# An antibody Fv modelled against a wheat pentacotripeptide-repeat region

The starting design was an antibody Fv lying across several helices of its target, the pentacotripeptide-repeat region of a PRORP domain-containing protein from Triticum aestivum.

Target sequence: MFCEADRLFSEMVERGLEPNEVTYPILIHSLSKRGMMEDELHMFDGMREKGVKVTVYPYNSLINGCYKHDDLDRAMGFLDEMAEIGVTLNVASYCPVPWNSIERWMRRVAKWT

Starting design: VH: EVQLLESGGGLVQPGGSLRLSCAASGFSFRYYPMSWVRQAPGKGLEWVSAIGNLGLTTYYADSVKGRFTISRDNSKNTLYLQMNSLRDEDTAVYYCAKIMNRNGSYSLDDWGQGTLVTVSS VL: DIQMTQSPSSLSASVGDRVTITCQASQDIEDELNWYQQRPGKAPKLLIFEASRLQTGVPSRFSGSGSGTDFTFTISSLQPEDIATYYCQQSETRPWTFGQGTKLEIK

A model of the two together, with the target as the first chain:
């Protein structure tokens, strides 16, 4: 159920704003600050469906949210997803994840590509 | 709880085609890569295929490459395996399995009940 | 491809016995080794991941050890419900490969 994500998107469109590389991150960030991870992911998937360029920023937000909710498995899943689409990790991607997990993941990703 | 329910198995002649489905519930399907694993009657387990969270990256065992296509529909929480040019050696129970990434280590932590595919003249 | 060889192929043991199954990889797989239990007529179930880590909900009588190429799976005190075939599986590199299985019976 993604009521708040859908509401924010509809409000953006009603105000005449184009869903693009500038507007989507604003909505995603708003949902992230409110801790609404499922709505945030729904908005993020909508962004991808429209062909808007995906950067590391939304993923870092999702990963940080996963750690705040003690969901390490989901955080590792977003790292895998970044590799799937070719988004490069940065320091903010690493910070919430234990170094042993990052090091192991990096070795495994190299073998899957 | 986590449920994976395979369907689409049956009897088919060599050279025929089948499409397997795996309906997922009890977890956020969107977050996890998925795999197919098969087991020929009286034999051990053989990994068949895997697909990433978004369905953009796919992997296949050499024995099925070019004949099988893994796909997923995240809006329907369903994993698929399209099986073409079937051979006698493809006869097996096919399991759908969830891939878990723990601490950079991958495992198959939840499995469906399996669906039997029989390829016979 | 990485070949996984289990020993023994089958064994019988009494309730309460310590049971040991070994798995050997044809090349170094670090600790990327999983153990599965498959009861007759059922789907496989993950017991051990990362060579030695116990999956949630799995009884503590199950354990795993090893790294590199040599791995051991142990049931400390065999129970009647442990009748199954046990598989090791490497996830170090694709294709992921399984051992041939060890059929365990209660005597």
């Amino acid at each position: 159920m993604f009521c708040e994500a859908d509401r924010l998107f509809s409000e953006m469109v009603e105000r005449g704003l184009e869903p693009n590389e500038v507007t989507y991150p604003i909505l995603i960030h708003s949902l992230s600050k409110r801790g609404m991870m499922e709505d945030e992911l729904h908005m993020f998937d909508g962004m991808r469906e429209k062909g808007v360029k995906v950067t590391v920023y939304p993923y870092n937000s999702l990963i940080n949210g996963c750690y705040k909710h003690d969901d390490l498995d989901r955080a590792m899943g977003f790292l895998d997803e970044m590799a799937e689409i070719g988004v490069t990790l940065n320091v903010a991607s690493y910070c919430p994840v234990p170094w042993n997990s990052i090091e192991r993941w990096m070795r495994r990703v190299a073998k899957w590509t | 709880e986590v449920q994976l329910l395979e369907s689409g198995g049956g009897l088919v002649q060599p050279g025929g085609s089948l499409r397997l489905s795996c309906a997922a519930s009890g977890f956020s399907f969107r977050y996890y890569p998925m795999s197919w694993v098969r087991q020929a009657p009286g034999k051990g387990l053989e990994w068949v295929s895997a697909i990433g969270n978004l369905g953009l990256t796919t992997y296949y065992a050499d024995s099925v490459k070019g004949r099988f296509t893994i796909s997923r529909d995240n809006s329907k929480n369903t994993l698929y395996l399209q099986m073409n040019s079937l051979r006698d050696e493809d006869t097996a129970v096919y399991y759908c399995a969830k891939i878990m990434n723990r601490n950079g280590s991958y495992s198959l932590d939840d499995w469906g009940q399996g669906t039997l595919v029989t390829v016979s003249s | 491809d990485i070949q996984m060889t289990q020993s023994p192929s089958s064994l019988s043991a009494s309730v309460g016995d310590r049971v040991t199954i070994t798995c050997q990889a044809s090349q170094d797989i670090e600790d990327e080794l999983n153990w599965y239990q498959q009861r007759p007529g059922k789907a496989p179930k993950l017991l051990i991941f990362e060579a030695s880590r116990l999956q949630t909900g799995v009884p503590s009588r199950f354990s795993g050890s090893g790294s590199g190429t040599d791995f051991t799976f142990t049931i400390s005190s065999l129970q009647p419900e442990d009748i199954a075939t046990y598989y090791c599986q490497q996830s170090e590199t694709r294709p992921w490969t399984f051992g041939q299985g060890t059929k365990l019976e209660i005597k």

All structures and changes in binding described here were computed, and none was measured. Residues are numbered sequentially along each chain, not by an antibody scheme.

Heavy-chain CDR-H1 and CDR-H2 faced a largely acidic surface that included target D45, E81 and E84. CDR-H3 reached from target D73 and D80 to R104 and R108. The light chain presented acidic side chains to target R104, R107, R108 and K111, and both chains touched target W112.

## The heavy-chain loops and the adjoining light chain

Variant 1 combined heavy-chain L56→N and Y106→V. L56 had rested against target E84 and hydrogen-bonded to it through the backbone, while Y106 had hydrogen-bonded to target D80 and lain against D80 and R108. For this variant, the predicted affinity declined sharply. No reliable bound structure emerged. Losing the reach and hydroxyl of the tyrosine may have mattered, but the mutations could not be judged separately, and the starting design remained the running best.

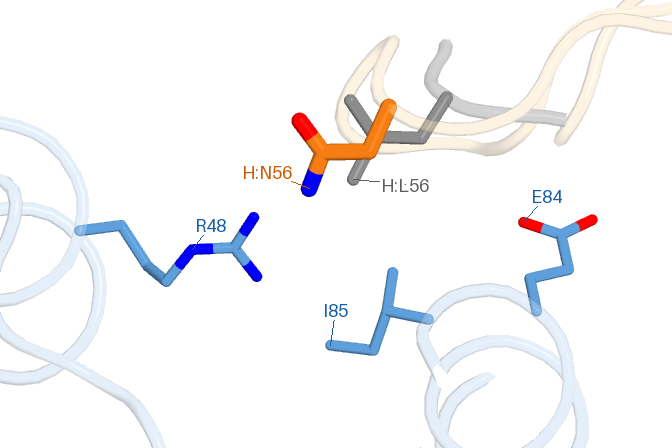
Heavy-chain L56→N with target R48, E84 and I85, showing the old side chain in gray, the new one in orange and target residues in blue. In every panel, a dashed line is a polar contact in that particular model; the discussion ignores those that don't recur across predictions.

Variant 2 introduced heavy-chain N101→D in CDR-H3, where the asparagine had touched target M76 and hydrogen-bonded to D80. Carrying it, the Fv was predicted to be a far weaker binder than the running best, and it was dropped. The complex could not be modelled with confidence. Aspartate resembles asparagine in shape but lacks its hydrogen-bond donor, and its charge was probably repelled by target D80.

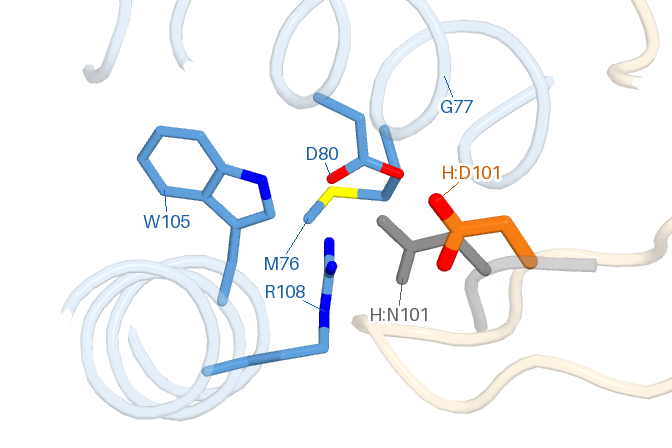
Heavy-chain N101→D with target M76, G77, D80, W105 and R108.

Variant 3 paired heavy-chain M100→S with light-chain E30→Y. The methionine had lain against target D73, and the glutamate had formed salt bridges with target R107 and R108. The pair was expected to improve binding and was carried forward. Heavy-chain S100 hydrogen-bonded to target D73, and light-chain Y30 rested on target R107, while light-chain E32 picked up a salt bridge to that arginine. A hydroxyl plausibly suited the carboxylate better than methionine had, and aromatic rings often pack well against arginine, but neither mutation was tested alone.

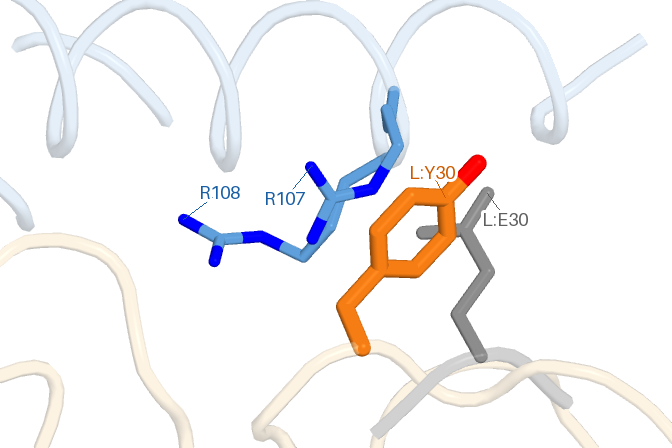
Light-chain E30→Y with target R107 and R108.

Variant 4 added a side chain in CDR-H2 through heavy-chain G52→M, at a position that had only grazed target E84. In the prediction, the mutation made the Fv bind no differently, and it was not kept. The methionine reached target D80. There was evidently room for it, but a nonpolar group beside a carboxylate probably offered little.

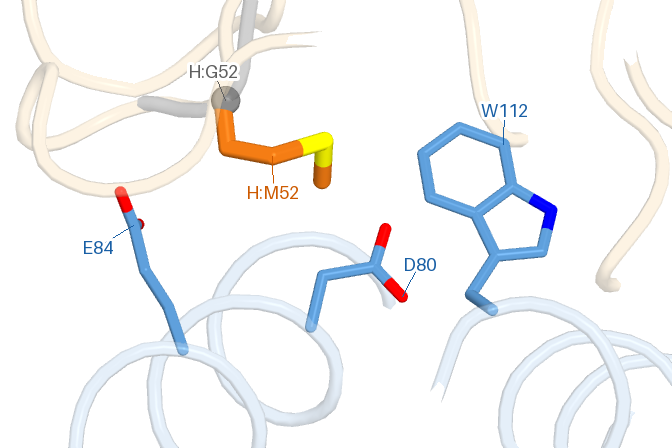
Heavy-chain G52→M with target D80, E84 and W112.

## Around the target's arginines

Variant 5 carried light-chain E32→H in CDR-L1, replacing a glutamate that had formed salt bridges with target R104 and R107. Its computed affinity declined, and the glutamate stayed. The histidine hydrogen-bonded to target R107 and R108 and lay against R108, while heavy-chain N101 and Y106 lost their hydrogen bonds to R108. A mostly neutral ring was probably a poor substitute for a negative charge among these arginines.

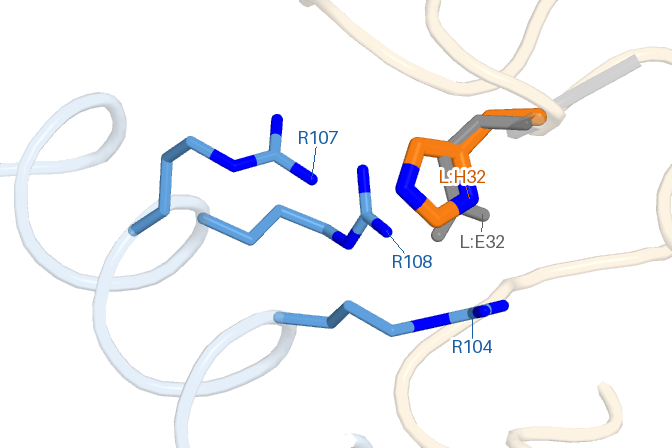
Light-chain E32→H with target R104, R107 and R108.

Variant 6 was heavy-chain G104→D, at a CDR-H3 glycine whose backbone had hydrogen-bonded to target R108. With this mutation, the Fv was probably a weaker binder than the running best, which was retained. The aspartate formed salt bridges with target R104 and R107, but heavy-chain N101 and Y106 lost hydrogen bonds to target R108, and heavy-chain N103 lost its backbone bond to target R104. The loop may have needed the small size or flexibility of glycine more than an added charge pair.

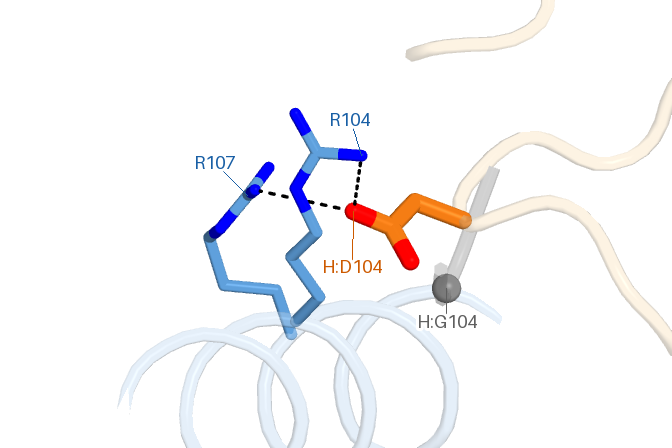
Heavy-chain G104→D with target R104 and R107, with the old binder superimposed on the new pose.

Variant 7 combined heavy-chain N101→S and N103→R. N101 had touched target M76 and hydrogen-bonded to D73, D80 and R108, while heavy-chain N103 had bonded through its backbone to target S101 and R104. Together they were expected to leave binding about as it was, and neither was adopted. The serine bonded only to target D73. The arginine kept the backbone bonds but brought a positive charge near target R104. Heavy-chain position 101 thus appeared to tolerate a smaller neutral residue, although opposing effects of the mutations could have cancelled.

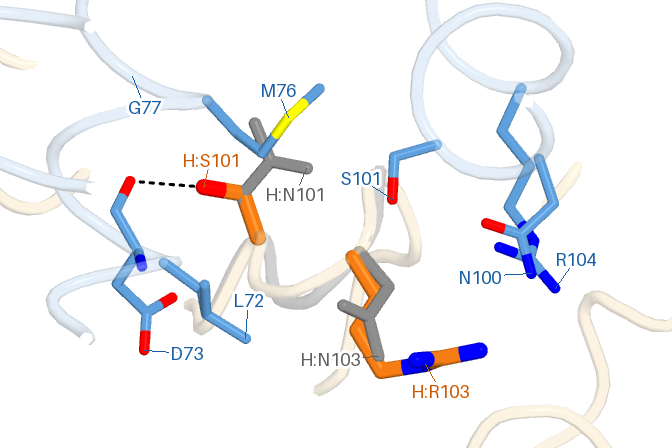
Heavy-chain N101→S and N103→R with target L72, D73, M76, G77, N100, S101 and R104.

## CDR-H2 and the CDR3 loops

Variant 8 introduced heavy-chain N53→D, where the asparagine had hydrogen-bonded to the backbone of target G77. According to the model, this made the Fv bind the target better, and the variant became the running best. The aspartate sat against target E81, close to the like charges of E81 and E84. Such an arrangement would ordinarily be unfavorable, so the contacts did not explain the result.

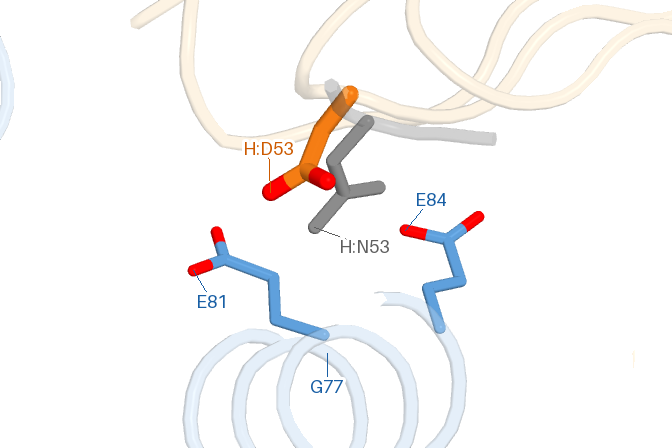
Heavy-chain N53→D with target G77, E81 and E84.

Variant 9 joined heavy-chain N103→S with light-chain T93→S and W96→L. Heavy-chain N103 had made backbone bonds to target S101 and R104, light-chain T93 had hydrogen-bonded to target K111, and light-chain W96 by then had no consistent contact. For this variant, the predicted affinity improved, and all three mutations were kept. Both serines preserved the existing bonds, and the leucine met target W112. Heavy-chain R102, G104 and S105 gained contacts with target L72, W105 and R104, respectively, although heavy-chain Y106 lost its hydrogen bonds and light-chain E32 its salt bridge to target R104. Smaller side chains may have let CDR-H3 settle more closely, but no single mutation could be credited.

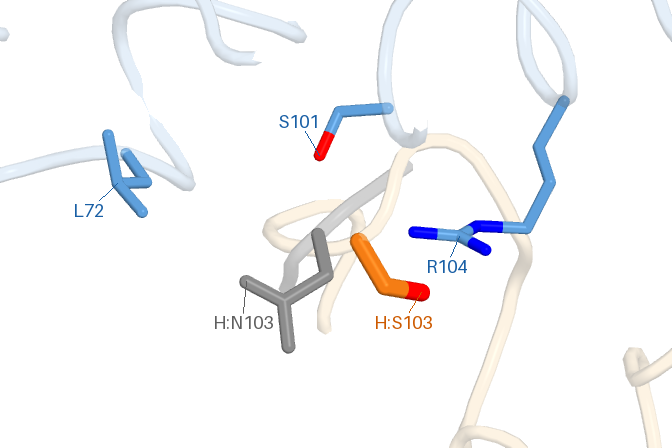
Heavy-chain N103→S with target L72, S101 and R104.

Variant 10 carried heavy-chain S100→T and Y106→K. The serine had hydrogen-bonded to target D73, and the tyrosine had lain against target R108 and W112. The resulting Fv was predicted to be a weaker binder than the running best and was set aside. The threonine kept the hydrogen bond, and the lysine kept the packing while adding a salt bridge to target D80. However, heavy-chain Y32 and R102 lost contacts around target L72 and D73. Either the added methyl group or a positive charge near target R108 could have been responsible.

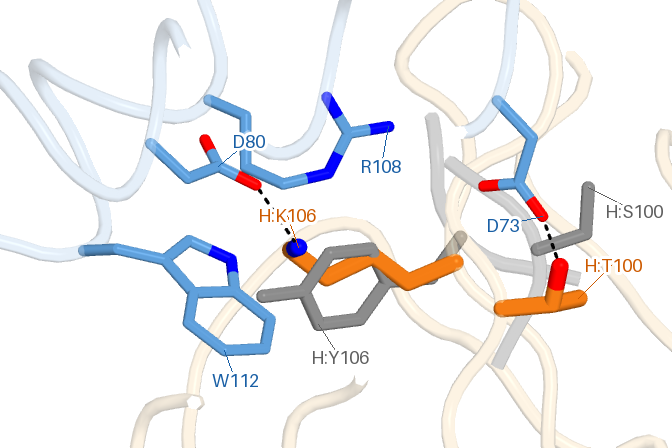
Heavy-chain Y106→K and S100→T with target D73, D80, R108 and W112.

Variant 11 combined heavy-chain S100→Y and G104→N with the reversion light-chain Y30→E. Heavy-chain S100 had bonded to target D73, the heavy-chain G104 backbone to target W105 and R108, and light-chain Y30 had rested on target R107. These mutations were expected to weaken binding greatly and were discarded. No dependable pose was obtained. Crowding of CDR-H3 was a plausible cause, consistent with the earlier replacement of the glycine, though the individual effects were unresolved.

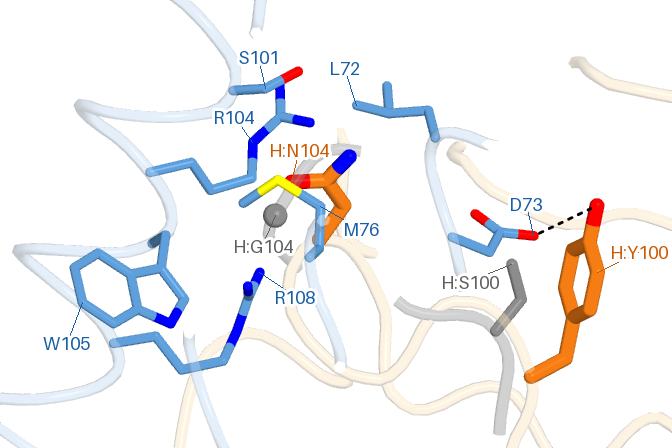
Heavy-chain G104→N and S100→Y with target L72, D73, M76, S101, R104, W105 and R108.

## The periphery of the interface

Variant 12 was light-chain S93→Q, at a CDR-L3 serine that had hydrogen-bonded to target K111. As modelled, it made the Fv bind no differently, and the serine was retained. The glutamine only brushed target K111 and W112, suggesting that the hydrogen bond had contributed little.

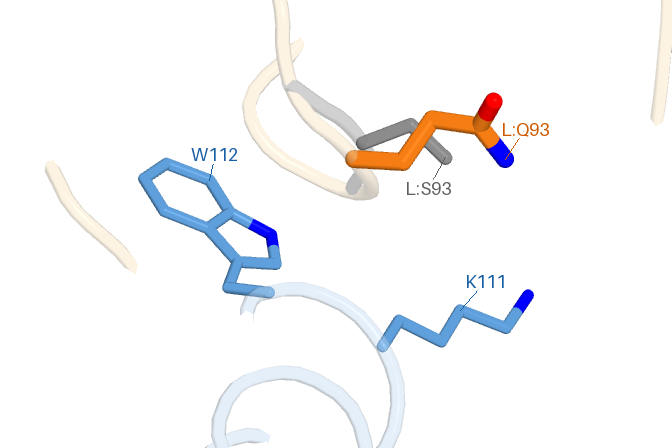
Light-chain S93→Q with target K111 and W112.

Variant 13 brought together heavy-chain R102→Y and light-chain Y30→Q and D31→W. The arginine had lain against target L72 and D73, with a backbone bond to D73. Light-chain Y30 had touched target R107, and light-chain D31 had formed a salt bridge with target R104. The computed affinity declined steeply, leaving the running best unchanged. The new tyrosine kept the L72 contact and backbone bond, the glutamine hydrogen-bonded to target R107, and the tryptophan lay against target R104. The salt bridge was gone, as were contacts from heavy-chain S103, G104 and S105. Poorer charge matching and a disturbed CDR-H3 may both have contributed.

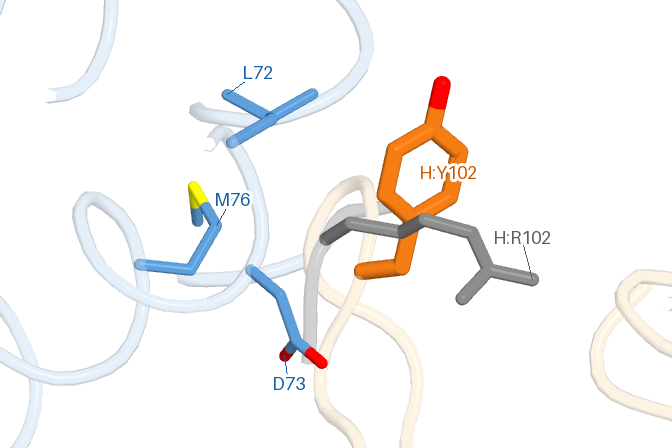
Heavy-chain R102→Y with target L72, D73 and M76.

Variant 14 introduced heavy-chain L54→Q, replacing a leucine that had rested on target R48 and E81. Carrying it, the Fv was probably a weaker binder than the running best, so the leucine stayed. The glutamine lay against target E81, E84 and I85, and CDR-H2 gained backbone bonds to E84. Meanwhile, heavy-chain R30 lost its salt bridge to target E81, and heavy-chain Y31 lost contact with target L41. Leucine may have helped position both loops by packing against the aliphatic parts of the target's side chains.

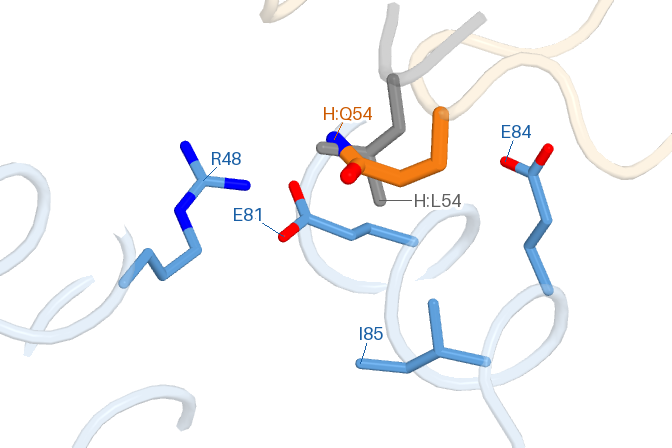
Heavy-chain L54→Q with target R48, E81, E84 and I85.

## The whole interface

The best design overall was variant 9, which was predicted to bind far better than the starting Fv and had a confidently modelled interface. It carried heavy-chain N53→D, M100→S and N103→S, and light-chain E30→Y, T93→S and W96→L.

Final design: VH: EVQLLESGGGLVQPGGSLRLSCAASGFSFRYYPMSWVRQAPGKGLEWVSAIGDLGLTTYYADSVKGRFTISRDNSKNTLYLQMNSLRDEDTAVYYCAKISNRSGSYSLDDWGQGTLVTVSS VL: DIQMTQSPSSLSASVGDRVTITCQASQDIYDELNWYQQRPGKAPKLLIFEASRLQTGVPSRFSGSGSGTDFTFTISSLQPEDIATYYCQQSESRPLTFGQGTKLEIK

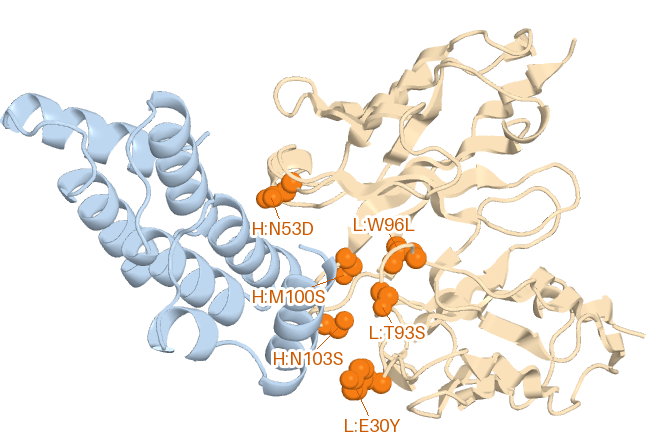
The final complex, with the target in pale blue, the binder in pale orange and side chains that differ from the start as orange spheres.

The predictions favored a closely fitted CDR-H3, with a neutral polar residue at heavy-chain 101 beside target D80 and glycine at heavy-chain 104 against target W105 and R108. Serines at heavy-chain 100 and 103 and tyrosine at heavy-chain 106 accompanied this fit, though their effects were never isolated. Toward target R48 and E81, the predictions preferred leucine at heavy-chain 54 and, for unexplained reasons, aspartate at heavy-chain 53.

The target's basic patch was best matched in the models by glutamate at light-chain 32, alongside the acidic light-chain D31, E50 and E92. Light-chain Y30 on target R107 and light-chain L96 on target W112 were favored only as parts of combinations, while heavy-chain 52 and light-chain 93 tolerated the changes tried. The predictions argued against a negative charge at heavy-chain 101, a side chain at heavy-chain 104, loss of the charge at light-chain 32, and new polar contacts gained at the expense of neighboring ones.